# Reading a nanobody interface, one mutant at a time

The target is a DUF982 domain-containing protein from unclassified Mesorhizobium, and the binder is a nanobody; each chain is numbered sequentially as shown.

Target: MDHAHAISLVTMARHAWLNGFPITADVYMRQALRCANRLRDGRYKRQIFVIRNKMRPRVAAALSPSPVGV
Starting nanobody: QVQLVESGGGLVQPGGSLRLSCVDSRSISSNYFRNWYRQAPGKERELVAALLPSGSTVYADSVKGRFTISRDNAKNTVYLQMRDLKPEDTAVYYCNLLEAYSGRPTPWGQGTQVTVSS

Co-folded model of the target and the binder:
């Protein structure tokens, strides 16, 4: 698997994020992280981890039983 | 429960065309991210094309300009139109939906084999 596949998954995650689907965005980001792990590209793995960590509060809010889903 | 059936694969010469279909038995129309993946022997499954709820599309660089993802709302069918096929496109192709809000995936089907051989 090459970086192009991981980039495509991050692109999907960005689209999902911008369209208000943070849980789905993280599904694509998890796939991208798995791809980066297999490439053994430590710099790219770290970039994905930072992005996911920034996403975490909104993803966690969307998973909670809040009536408004935020 | 959503049932996905992939079809349209086959043996084709380089430069040829195929159209893959993915039929959703349950009229799930607007709240899904629709994906085509492929898996070549000994390799991991990779994203090939995706169709967002908005109608926007994303393609892997290796297929951009040659593959087109589309949907027929009346038939609840997602298509992958493949043109200018190359031997490296040989794989089992799978469709997969992610529910837009939950990210919940449909189960993987058996896929459809595409073989590009001279």
């Amino acid at each position: 698997m090459d970086h192009a596949h991981a980039i495509s998954l991050v692109t999907m995650a960005r689209h999902a994020w911008l369209n208000g689907f943070p849980i789905t965005a993280d599904v694509y980001m998890r796939q991208a992280l798995r791809c980066a792990n297999r490439l053994r590209d430590g710099r790219y793995k770290r970039q994905i981890f930072v992005i996911r960590n920034k996403m975490r509060p909104r993803v966690a809010a969307a998973l909670s039983p809040s009536p408004v889903g935020v | 429960q959503v049932q996905l059936v992939e079809s349209g694969g086959g043996l084709v010469q380089p430069g040829g065309s195929l159209r893959l279909s993915c039929v959703d038995s349950r009229s799930i129309s607007s709240n899904y991210f629709r994906n085509w993946y492929r898996q070549a022997p000994g390799k991991e499954r990779e994203l090939v094309a995706a169709l967002l709820p908005s109608g926007s599309t994303v393609y892997a660089d290796s297929v951009k300009g040659r593959f087109t993802i589309s949907r027929d709302n009346a038939k609840n069918t997602v298509y992958l139109q493949m043109r200018d096929l190359k031997p490296e496109d040989t794989a089992v192709y799978y469709c997969n939906l992610l529910e837009a809000y939950s990210g919940r995936p449909t189960p993987w089907g058996q896929g459809t084999q595409v073989t590009v051989s001279s």

Every structure here, and every effect on binding, is computed by a prediction model and is best read as a reasonable guess, not a measurement.

1. Q: Should phenylalanine 33 to aspartate with leucine 52 to serine be avoided?
A: Yes, predicted binding drops sharply, so the starting design remains the incumbent, the best design so far. In the incumbent, binder Phe33 in the first loop lies against the target's Met12, Ala16, Phe21, Thr24 and Tyr28, while Leu52 in the second loop covers Met12 and His15. With both changes, the model no longer settles on a way to dock. A likely reason is that aspartate puts a charge where the target offers mostly nonpolar surface.

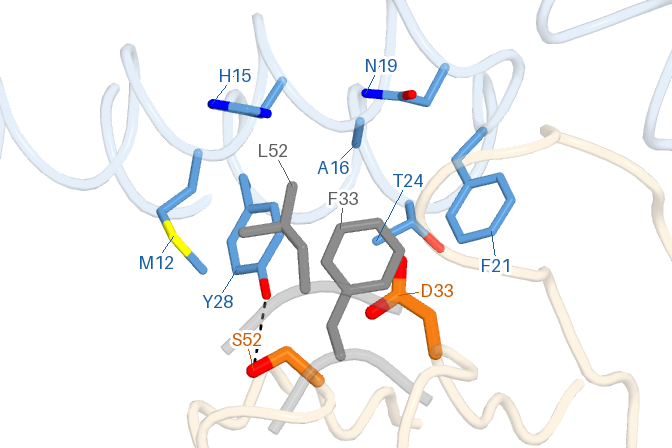
Phenylalanine 33 to aspartate and leucine 52 to serine, with old side chains gray, new ones orange and the target's residues, including Met12, Phe21 and Tyr28, blue. These views use one predicted model apiece and draw its polar contacts as dashes; the text follows the consensus of the predictions, so the two can differ.

2. Q: Phenylalanine 33 to isoleucine, valine 58 to glutamine and leucine 98 to glutamine: keep or toss, binding-wise?
A: Toss; predicted binding worsens greatly, and the incumbent stays. Before the changes, Phe33 has its broad contact with the target, Val58 in the second loop touches Thr11 and Met12, and Leu98 in the third loop sits against Thr24, Val27 and Tyr28. Afterwards no dependable arrangement is predicted. Three positions change together, and the contacts do not show which one matters most.

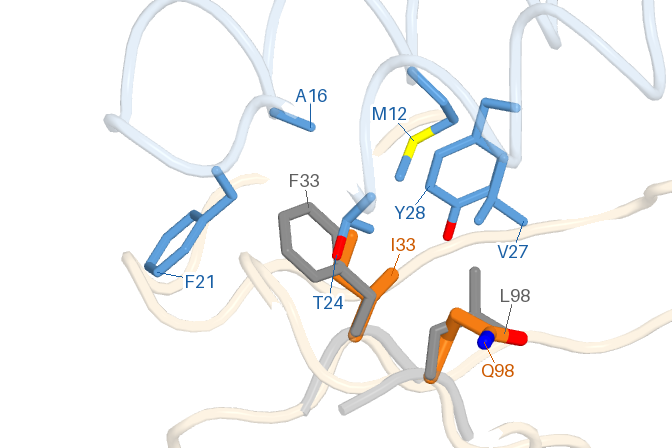
Phenylalanine 33 to isoleucine and leucine 98 to glutamine, laid onto the earlier pose near the target's Met12, Phe21, Val27 and Tyr28.

3. Q: Might the mutant with tyrosine 59 to arginine and glycine 103 to serine be expected to bind the target more poorly?
A: Yes, much poorer binding is expected, and the incumbent is unchanged. Tyr59, in the second loop, only grazes the target's Ser8. Gly103, in the third loop, gives a hydrogen bond from its backbone to Thr24. The mutant has no reliable predicted pose, so the fate of that bond is unknown. The modest contacts at these two positions do not explain so large a fall.

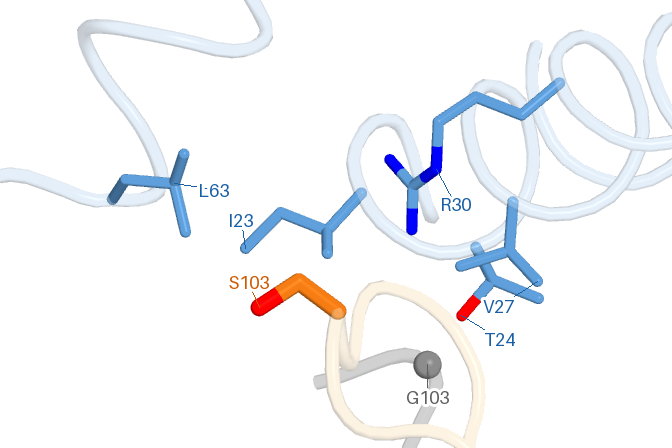
Glycine 103 to serine, laid onto the earlier pose near the target's Ile23, Thr24, Val27, Arg30 and Leu63.

4. Q: Would tyrosine 59 to tryptophan with glycine 103 to leucine tighten or loosen the grip on the target?
A: Loosen it considerably, by prediction; the incumbent holds. The same two positions change, this time to large nonpolar side chains. Again Tyr59 starts with only a light touch on Ser8 and Gly103 with its backbone bond to Thr24, and again the model cannot place the mutant with confidence. Adding greasy bulk is evidently no guaranteed gain, though the two changes cannot be separated.

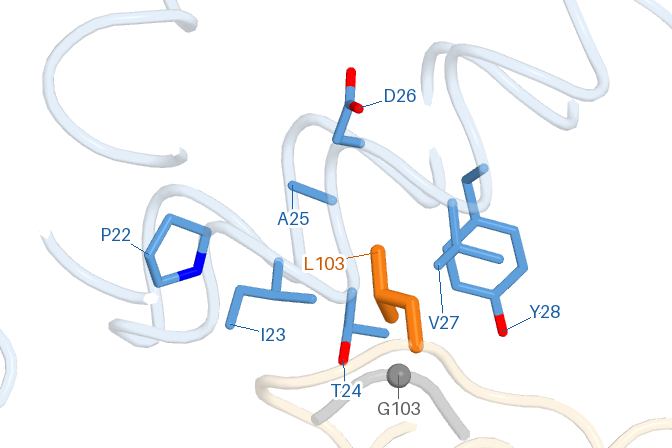
Glycine 103 to leucine, laid onto the earlier pose near the target's Ile23, Thr24, Asp26, Val27 and Tyr28.

5. Q: Would the mutant with asparagine 35 to aspartate, alanine 100 to valine and tyrosine 101 to phenylalanine be preferred over the incumbent for engaging the target?
A: No, the incumbent is predicted to bind much better. Its Asn35, in the first loop, hydrogen-bonds to the target's Tyr28 and rests against it. In the third loop, Ala100 touches Phe21 and bonds through its backbone to Thr24, while Tyr101 also covers Phe21. None of this can be traced in the mutant, which lacks a trustworthy pose. One possible factor is aspartate's negative charge, which replaces a neutral amide beside Tyr28.

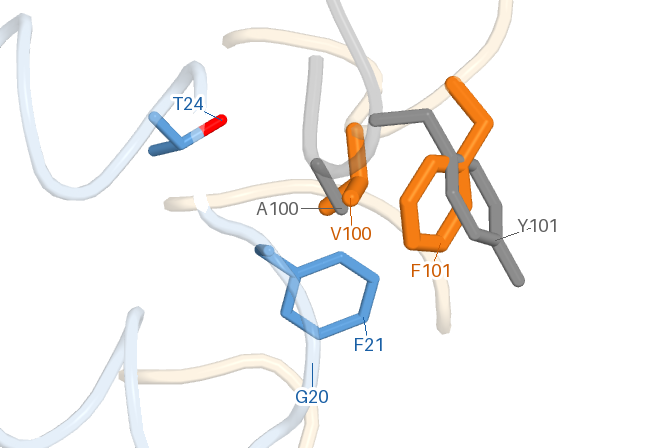
Tyrosine 101 to phenylalanine and alanine 100 to valine, laid onto the earlier pose near the target's Gly20, Phe21 and Thr24.

6. Q: Would the mutant with tyrosine 59 to serine and tyrosine 101 to lysine be a stronger or a weaker candidate for binding the target?
A: Stronger, it seems, by prediction; both changes carry forward in the new incumbent. Ser59 still only brushes Ser8. Lys101 gives up the tyrosine's firm contact with Phe21 for light touches on Phe21, Ile23 and Thr24. Elsewhere, framework residue Glu44 now also rests on the target's Met1. These small shifts do not fully explain the gain, and neither change can claim it alone.

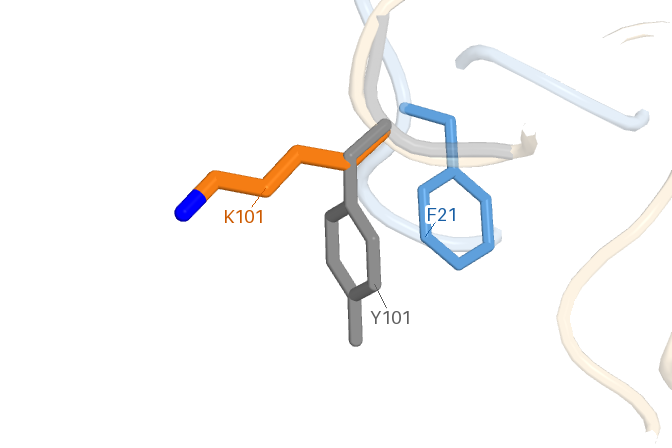
Tyrosine 101 to lysine beside the target's Phe21.

7. Q: Should alanine 50 to leucine, valine 58 to leucine and glycine 103 to aspartate be avoided?
A: Yes, predicted binding falls steeply, and the incumbent is retained. Ala50 and Val58, both in the second loop, each sit against the target's Met12, and Gly103 keeps its backbone bond to Thr24. With the three changes, the predicted complex loses its definition. Aspartate's new negative charge may be one burden, but the two larger leucines arrive at the same time, so the blame stays shared.

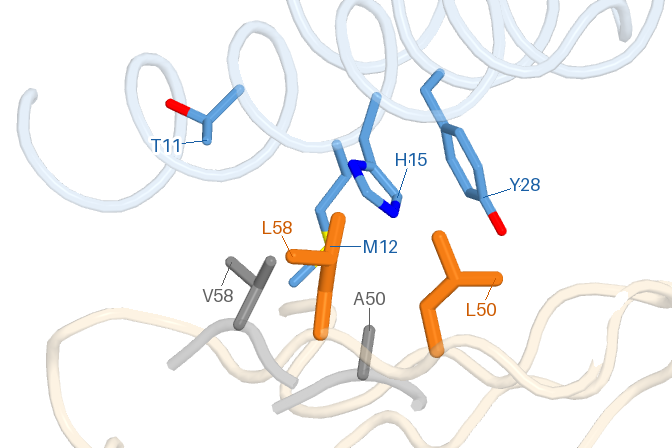
Valine 58 to leucine and alanine 50 to leucine near the target's Thr11, Met12, His15 and Tyr28.

8. Q: Serine 29 to phenylalanine, alanine 50 to methionine and valine 58 to serine: keep or toss, binding-wise?
A: Keep; predicted binding improves, and all three changes join the incumbent. Met50 reaches beyond Met12 to His15 and Tyr28, while Ser58 makes only light contact with Thr11, Met12 and His15. Residue 29, in the first loop, has no lasting contact before or after. Framework Leu47 gains Met12 and Tyr28, and Leu52 trades Met12 for Asn19; Phe33 loses Met12 and Glu44 loses Met1. Methionine's longer nonpolar side chain probably helps, though no mutant tests it alone.

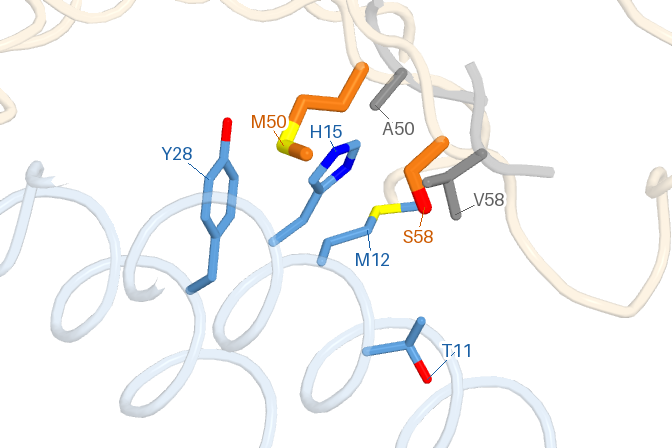
Alanine 50 to methionine and valine 58 to serine near the target's Thr11, Met12, His15 and Tyr28.

9. Q: Might the mutant with serine 58 to isoleucine and serine 59 to tyrosine be expected to bind the target more poorly?
A: Yes, poorer binding is expected, so the incumbent keeps both serines. Ile58 actually makes firmer contact with Met12 and His15 than Ser58 does, and Tyr59 merely skims Met12, as Ser59 does. Meanwhile, Met50 loses its hold on His15. Perhaps the bulkier isoleucine competes with Met50 for the same patch, so that one contact is bought with another.

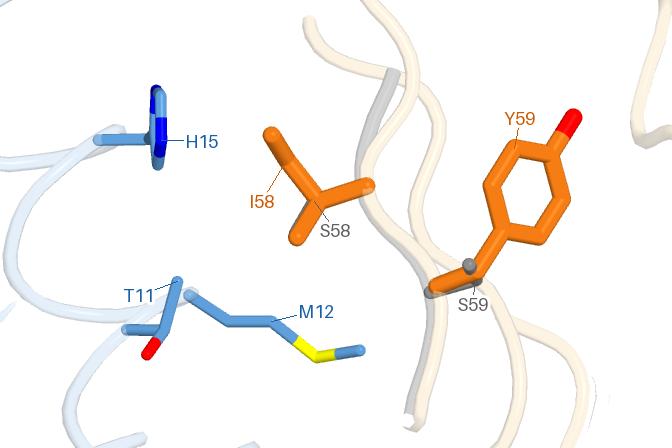
Serine 58 to isoleucine and serine 59 to tyrosine near the target's Thr11, Met12 and His15.

10. Q: Would phenylalanine 33 to tyrosine with serine 54 to glutamine tighten or loosen the grip on the target?
A: Loosen it a great deal, by prediction; the incumbent stays put. Tyr33 keeps Ala16, Thr24 and Tyr28 but loses Phe21, and neighboring Pro53 in the second loop loses Phe21 too. Gln54 gives up the slight touch that Ser54 has on Asn19. Leu47 gains a backbone hydrogen bond to the target's His5. Weaker cover over Phe21 may contribute, but the listed contacts do not account for the full size of the drop.

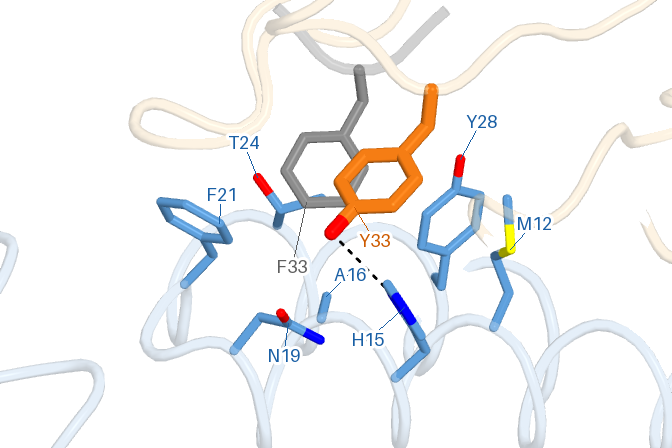
Phenylalanine 33 to tyrosine near the target's Ala16, Phe21, Thr24 and Tyr28.

11. Q: Would the mutant with methionine 50 to glycine and leucine 52 to threonine be preferred over the incumbent for engaging the target?
A: No; neither is predicted to bind better, and the incumbent is kept. Gly50 is left with a faint touch on Met12, and Thr52 keeps His15 but not Asn19. Leu47 drops Met12 and Tyr28, and Pro53 drops Phe21. In return, Leu47 gains Ser8 and a backbone hydrogen bond to His5, and Leu98 gains Val27. These new contacts may offset the lost ones.

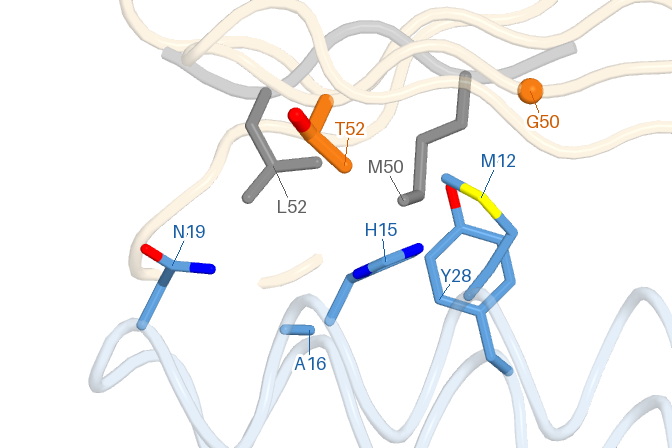
Leucine 52 to threonine and methionine 50 to glycine near the target's Met12, His15, Ala16, Asn19 and Tyr28.

12. Q: Would the mutant with proline 53 to arginine and alanine 100 to leucine be a stronger or a weaker candidate for binding the target?
A: Much weaker, it seems, by prediction; the incumbent is not replaced. Pro53 and Ala100 approach the target's Phe21 from different loops, and Ala100 also bonds through its backbone to Thr24. The mutant yields no clear docked arrangement. Leucine may be too large for the spot that small alanine fills, but arginine 53 arrives with it and could equally be at fault.

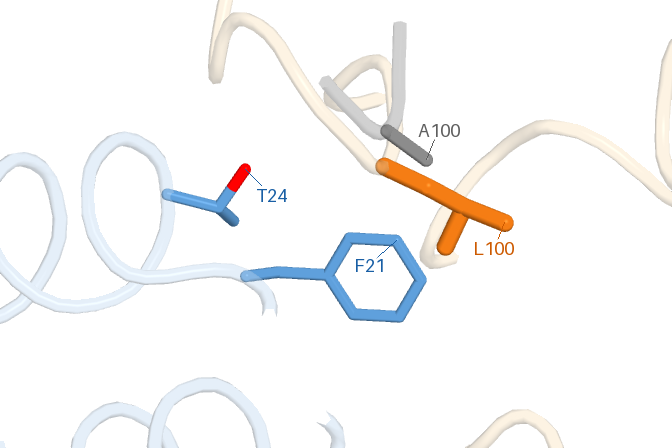
Alanine 100 to leucine near the target's Phe21 and Thr24.

13. Q: Should phenylalanine 33 to glycine with glycine 103 to arginine be avoided?
A: No, the pair boosts predicted binding, and both changes enter the incumbent. Gly33 abandons the contacts of Phe33 with Ala16, Phe21, Thr24 and Tyr28. Leu52 takes up Ala16 and Phe21 while leaving His15, and Glu44 regains Met1. Arg103 lies loosely among Ile23, Asp26, Val27, Arg30, Val59 and Leu63. There are losses too: Leu98 leaves Tyr28, and Ala100 its backbone bond to Thr24. Arginine's positive charge near Asp26 is a plausible help.

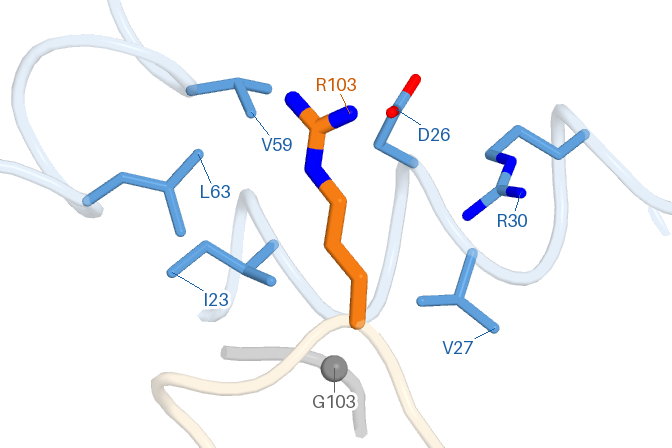
Glycine 103 to arginine, with the old binder laid onto the new pose, near the target's Ile23, Asp26, Val27, Arg30, Val59 and Leu63.

14. Q: Leucine 52 to phenylalanine, alanine 100 to valine and lysine 101 to phenylalanine: keep or toss, binding-wise?
A: Toss; predicted binding worsens severely, and the incumbent survives. There, Leu52 rests on Ala16, Asn19 and Phe21, Ala100 on Phe21, and Lys101 lightly on Ile23, Ala62 and Leu63. The model finds no convincing placement for the mutant. All three changes add nonpolar bulk or an aromatic ring, and crowding is a reasonable suspicion, not an established cause.

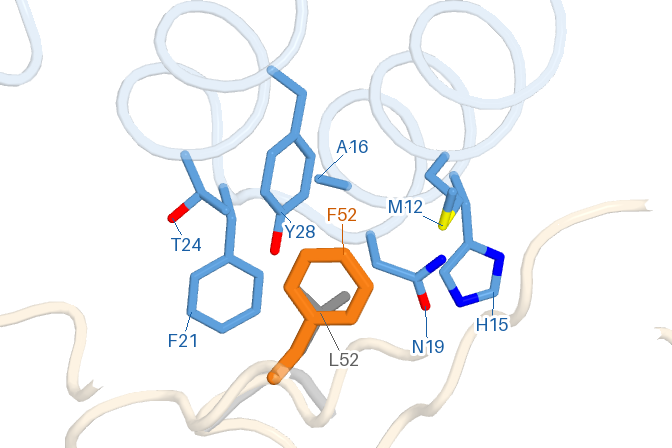
Leucine 52 to phenylalanine, laid onto the earlier pose near the target's Met12, Ala16, Asn19, Phe21 and Tyr28.

15. Q: Might the mutant with asparagine 35 to aspartate, serine 59 to phenylalanine and lysine 101 to threonine be expected to bind the target more poorly?
A: Yes, far poorer binding is expected, and the incumbent continues. Asn35 is still hydrogen-bonded to Tyr28, whereas Ser59 only skims Met12 and Lys101 has its light touches on Ile23, Ala62 and Leu63. The mutant's pose is too uncertain to read. As before, aspartate's charge beside Tyr28 is a candidate reason, with two other changes clouding the picture.

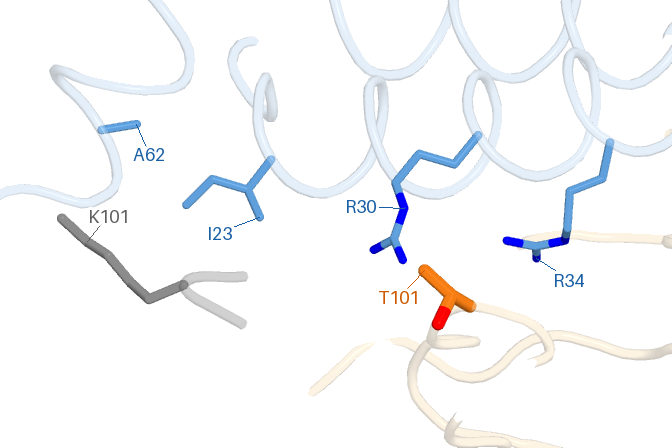
Lysine 101 to threonine, laid onto the earlier pose near the target's Ile23, Arg30, Arg34 and Ala62.

16. Q: Would leucine 52 to phenylalanine with serine 54 to aspartate tighten or loosen the grip on the target?
A: Loosen it markedly, by prediction; the incumbent keeps its place. Leu52 covers Ala16, Asn19 and Phe21, and Ser54 now sits against Phe21 as well. Once both change, the docking becomes undefined. Aspartate would set a negative charge against a nonpolar ring, which is a likely cost, while the larger phenylalanine may add strain of its own.

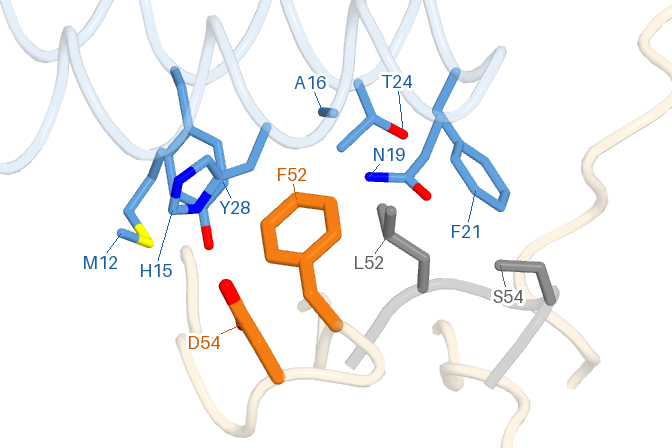
Leucine 52 to phenylalanine and serine 54 to aspartate near the target's Ala16, Asn19, Phe21 and Thr24.

17. Q: Would the mutant with serine 56 to proline and leucine 98 to arginine be preferred over the incumbent for engaging the target?
A: No; neither is predicted to bind better, and the incumbent is left as it is. Pro56, in the second loop, loses the hydrogen bond that Ser56 makes to His15 but rests on Asn19 instead. Arg98 keeps the contacts of Leu98 with Thr24 and Val27, and Arg103 now forms a salt bridge with Asp26. The gains and losses plausibly cancel.

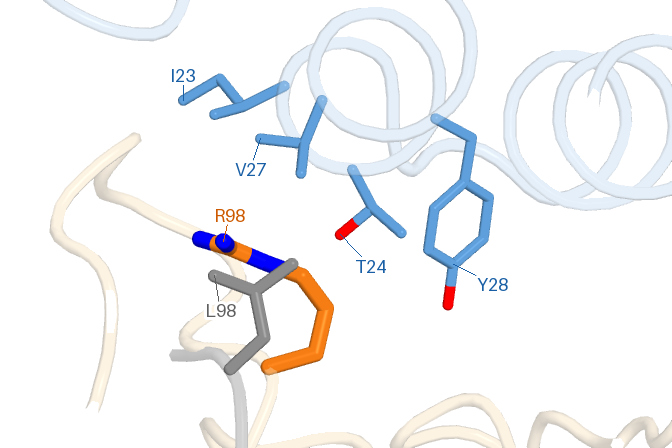
Leucine 98 to arginine near the target's Ile23, Thr24, Val27 and Tyr28.

18. Q: Would the mutant with methionine 50 to alanine, serine 54 to aspartate and arginine 103 to alanine be a stronger or a weaker candidate for binding the target?
A: Much weaker, it seems, by prediction; the incumbent is still unbeaten. Met50 spans Met12, His15 and Tyr28, Ser54 meets Phe21, and Arg103 lies near Asp26 and its neighbors. The changes trim two long side chains and add a negative charge, and no stable pose is predicted. Any of the three could contribute.

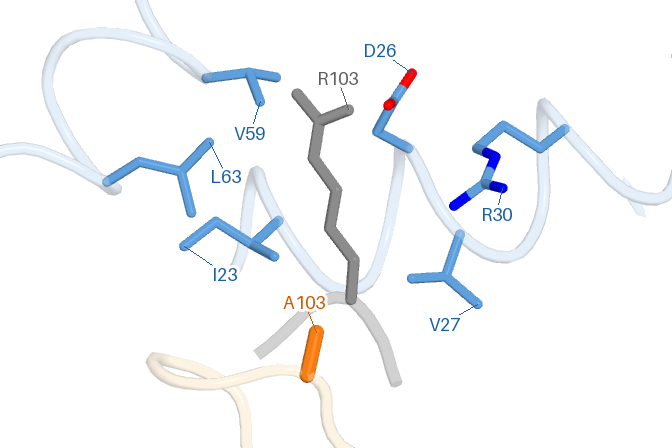
Arginine 103 to alanine, laid onto the earlier pose near the target's Ile23, Asp26, Val27, Arg30, Val59 and Leu63.

19. Q: Should leucine 52 to aspartate, serine 54 to threonine and lysine 101 to methionine be avoided?
A: Yes, predicted binding drops heavily, and the incumbent stands. Leu52 and Ser54 both lean on Phe21, with Leu52 also on Ala16 and Asn19, while Lys101 touches its surroundings lightly. The mutant's docking cannot be resolved. A charged aspartate in place of leucine on this largely nonpolar patch is the most obvious liability, though not an isolated one.

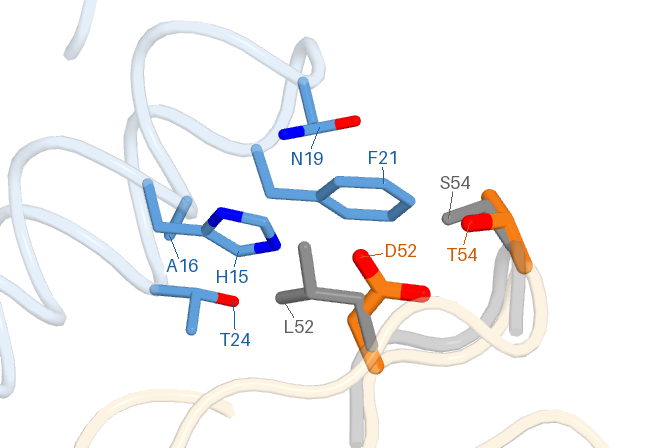
Leucine 52 to aspartate and serine 54 to threonine, laid onto the earlier pose near the target's His15, Ala16, Asn19, Phe21 and Thr24.

The overall best is therefore the mutant from paragraph 13, which holds all the changes carried forward and is predicted to bind far better than the start, through an interface modelled with moderate confidence.

Final nanobody: QVQLVESGGGLVQPGGSLRLSCVDSRSIFSNYGRNWYRQAPGKERELVAMLLPSGSTSSADSVKGRFTISRDNAKNTVYLQMRDLKPEDTAVYYCNLLEAKSRRPTPWGQGTQVTVSS

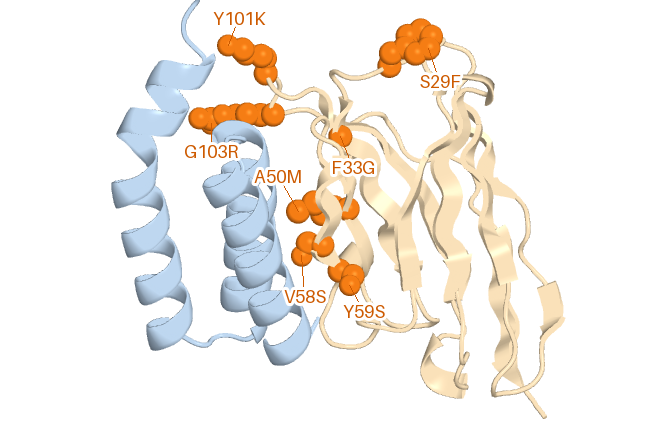
The whole final complex, target pale blue and binder pale orange, with the side chains that differ from the start as orange spheres.

What does this target want from a binder? The predictions favor a mostly nonpolar second loop over Met12, His15, Ala16, Asn19 and Phe21. Leucine suits position 52: phenylalanine and aspartate appear only in failing mutants, while threonine is tolerated alongside glycine 50. Methionine at 50 gives broad contact but is not strictly required. Serine is the safer choice at 54, 58 and 59.

Around that patch, polar partners matter. Asn35 meets Tyr28, and both mutants with aspartate there fare badly. The framework supplies Tyr37 to Gln31 and Glu44 to Arg38, pairings never tested by change but present from start to finish.

In the third loop, the predictions favor small alanine at 100, since valine and leucine appear only in failing mutants. They also favor lysine at 101 and arginine at 103, near Asp26. Position 98 accepts leucine or arginine, and position 33 can be glycine once the neighboring contacts rearrange. What to avoid is negative charge at 33, 35, 52, 54 or 103, and added bulk at 100. Most of these changes were tried in company, so each lesson is a strong hint at best, not a proven rule.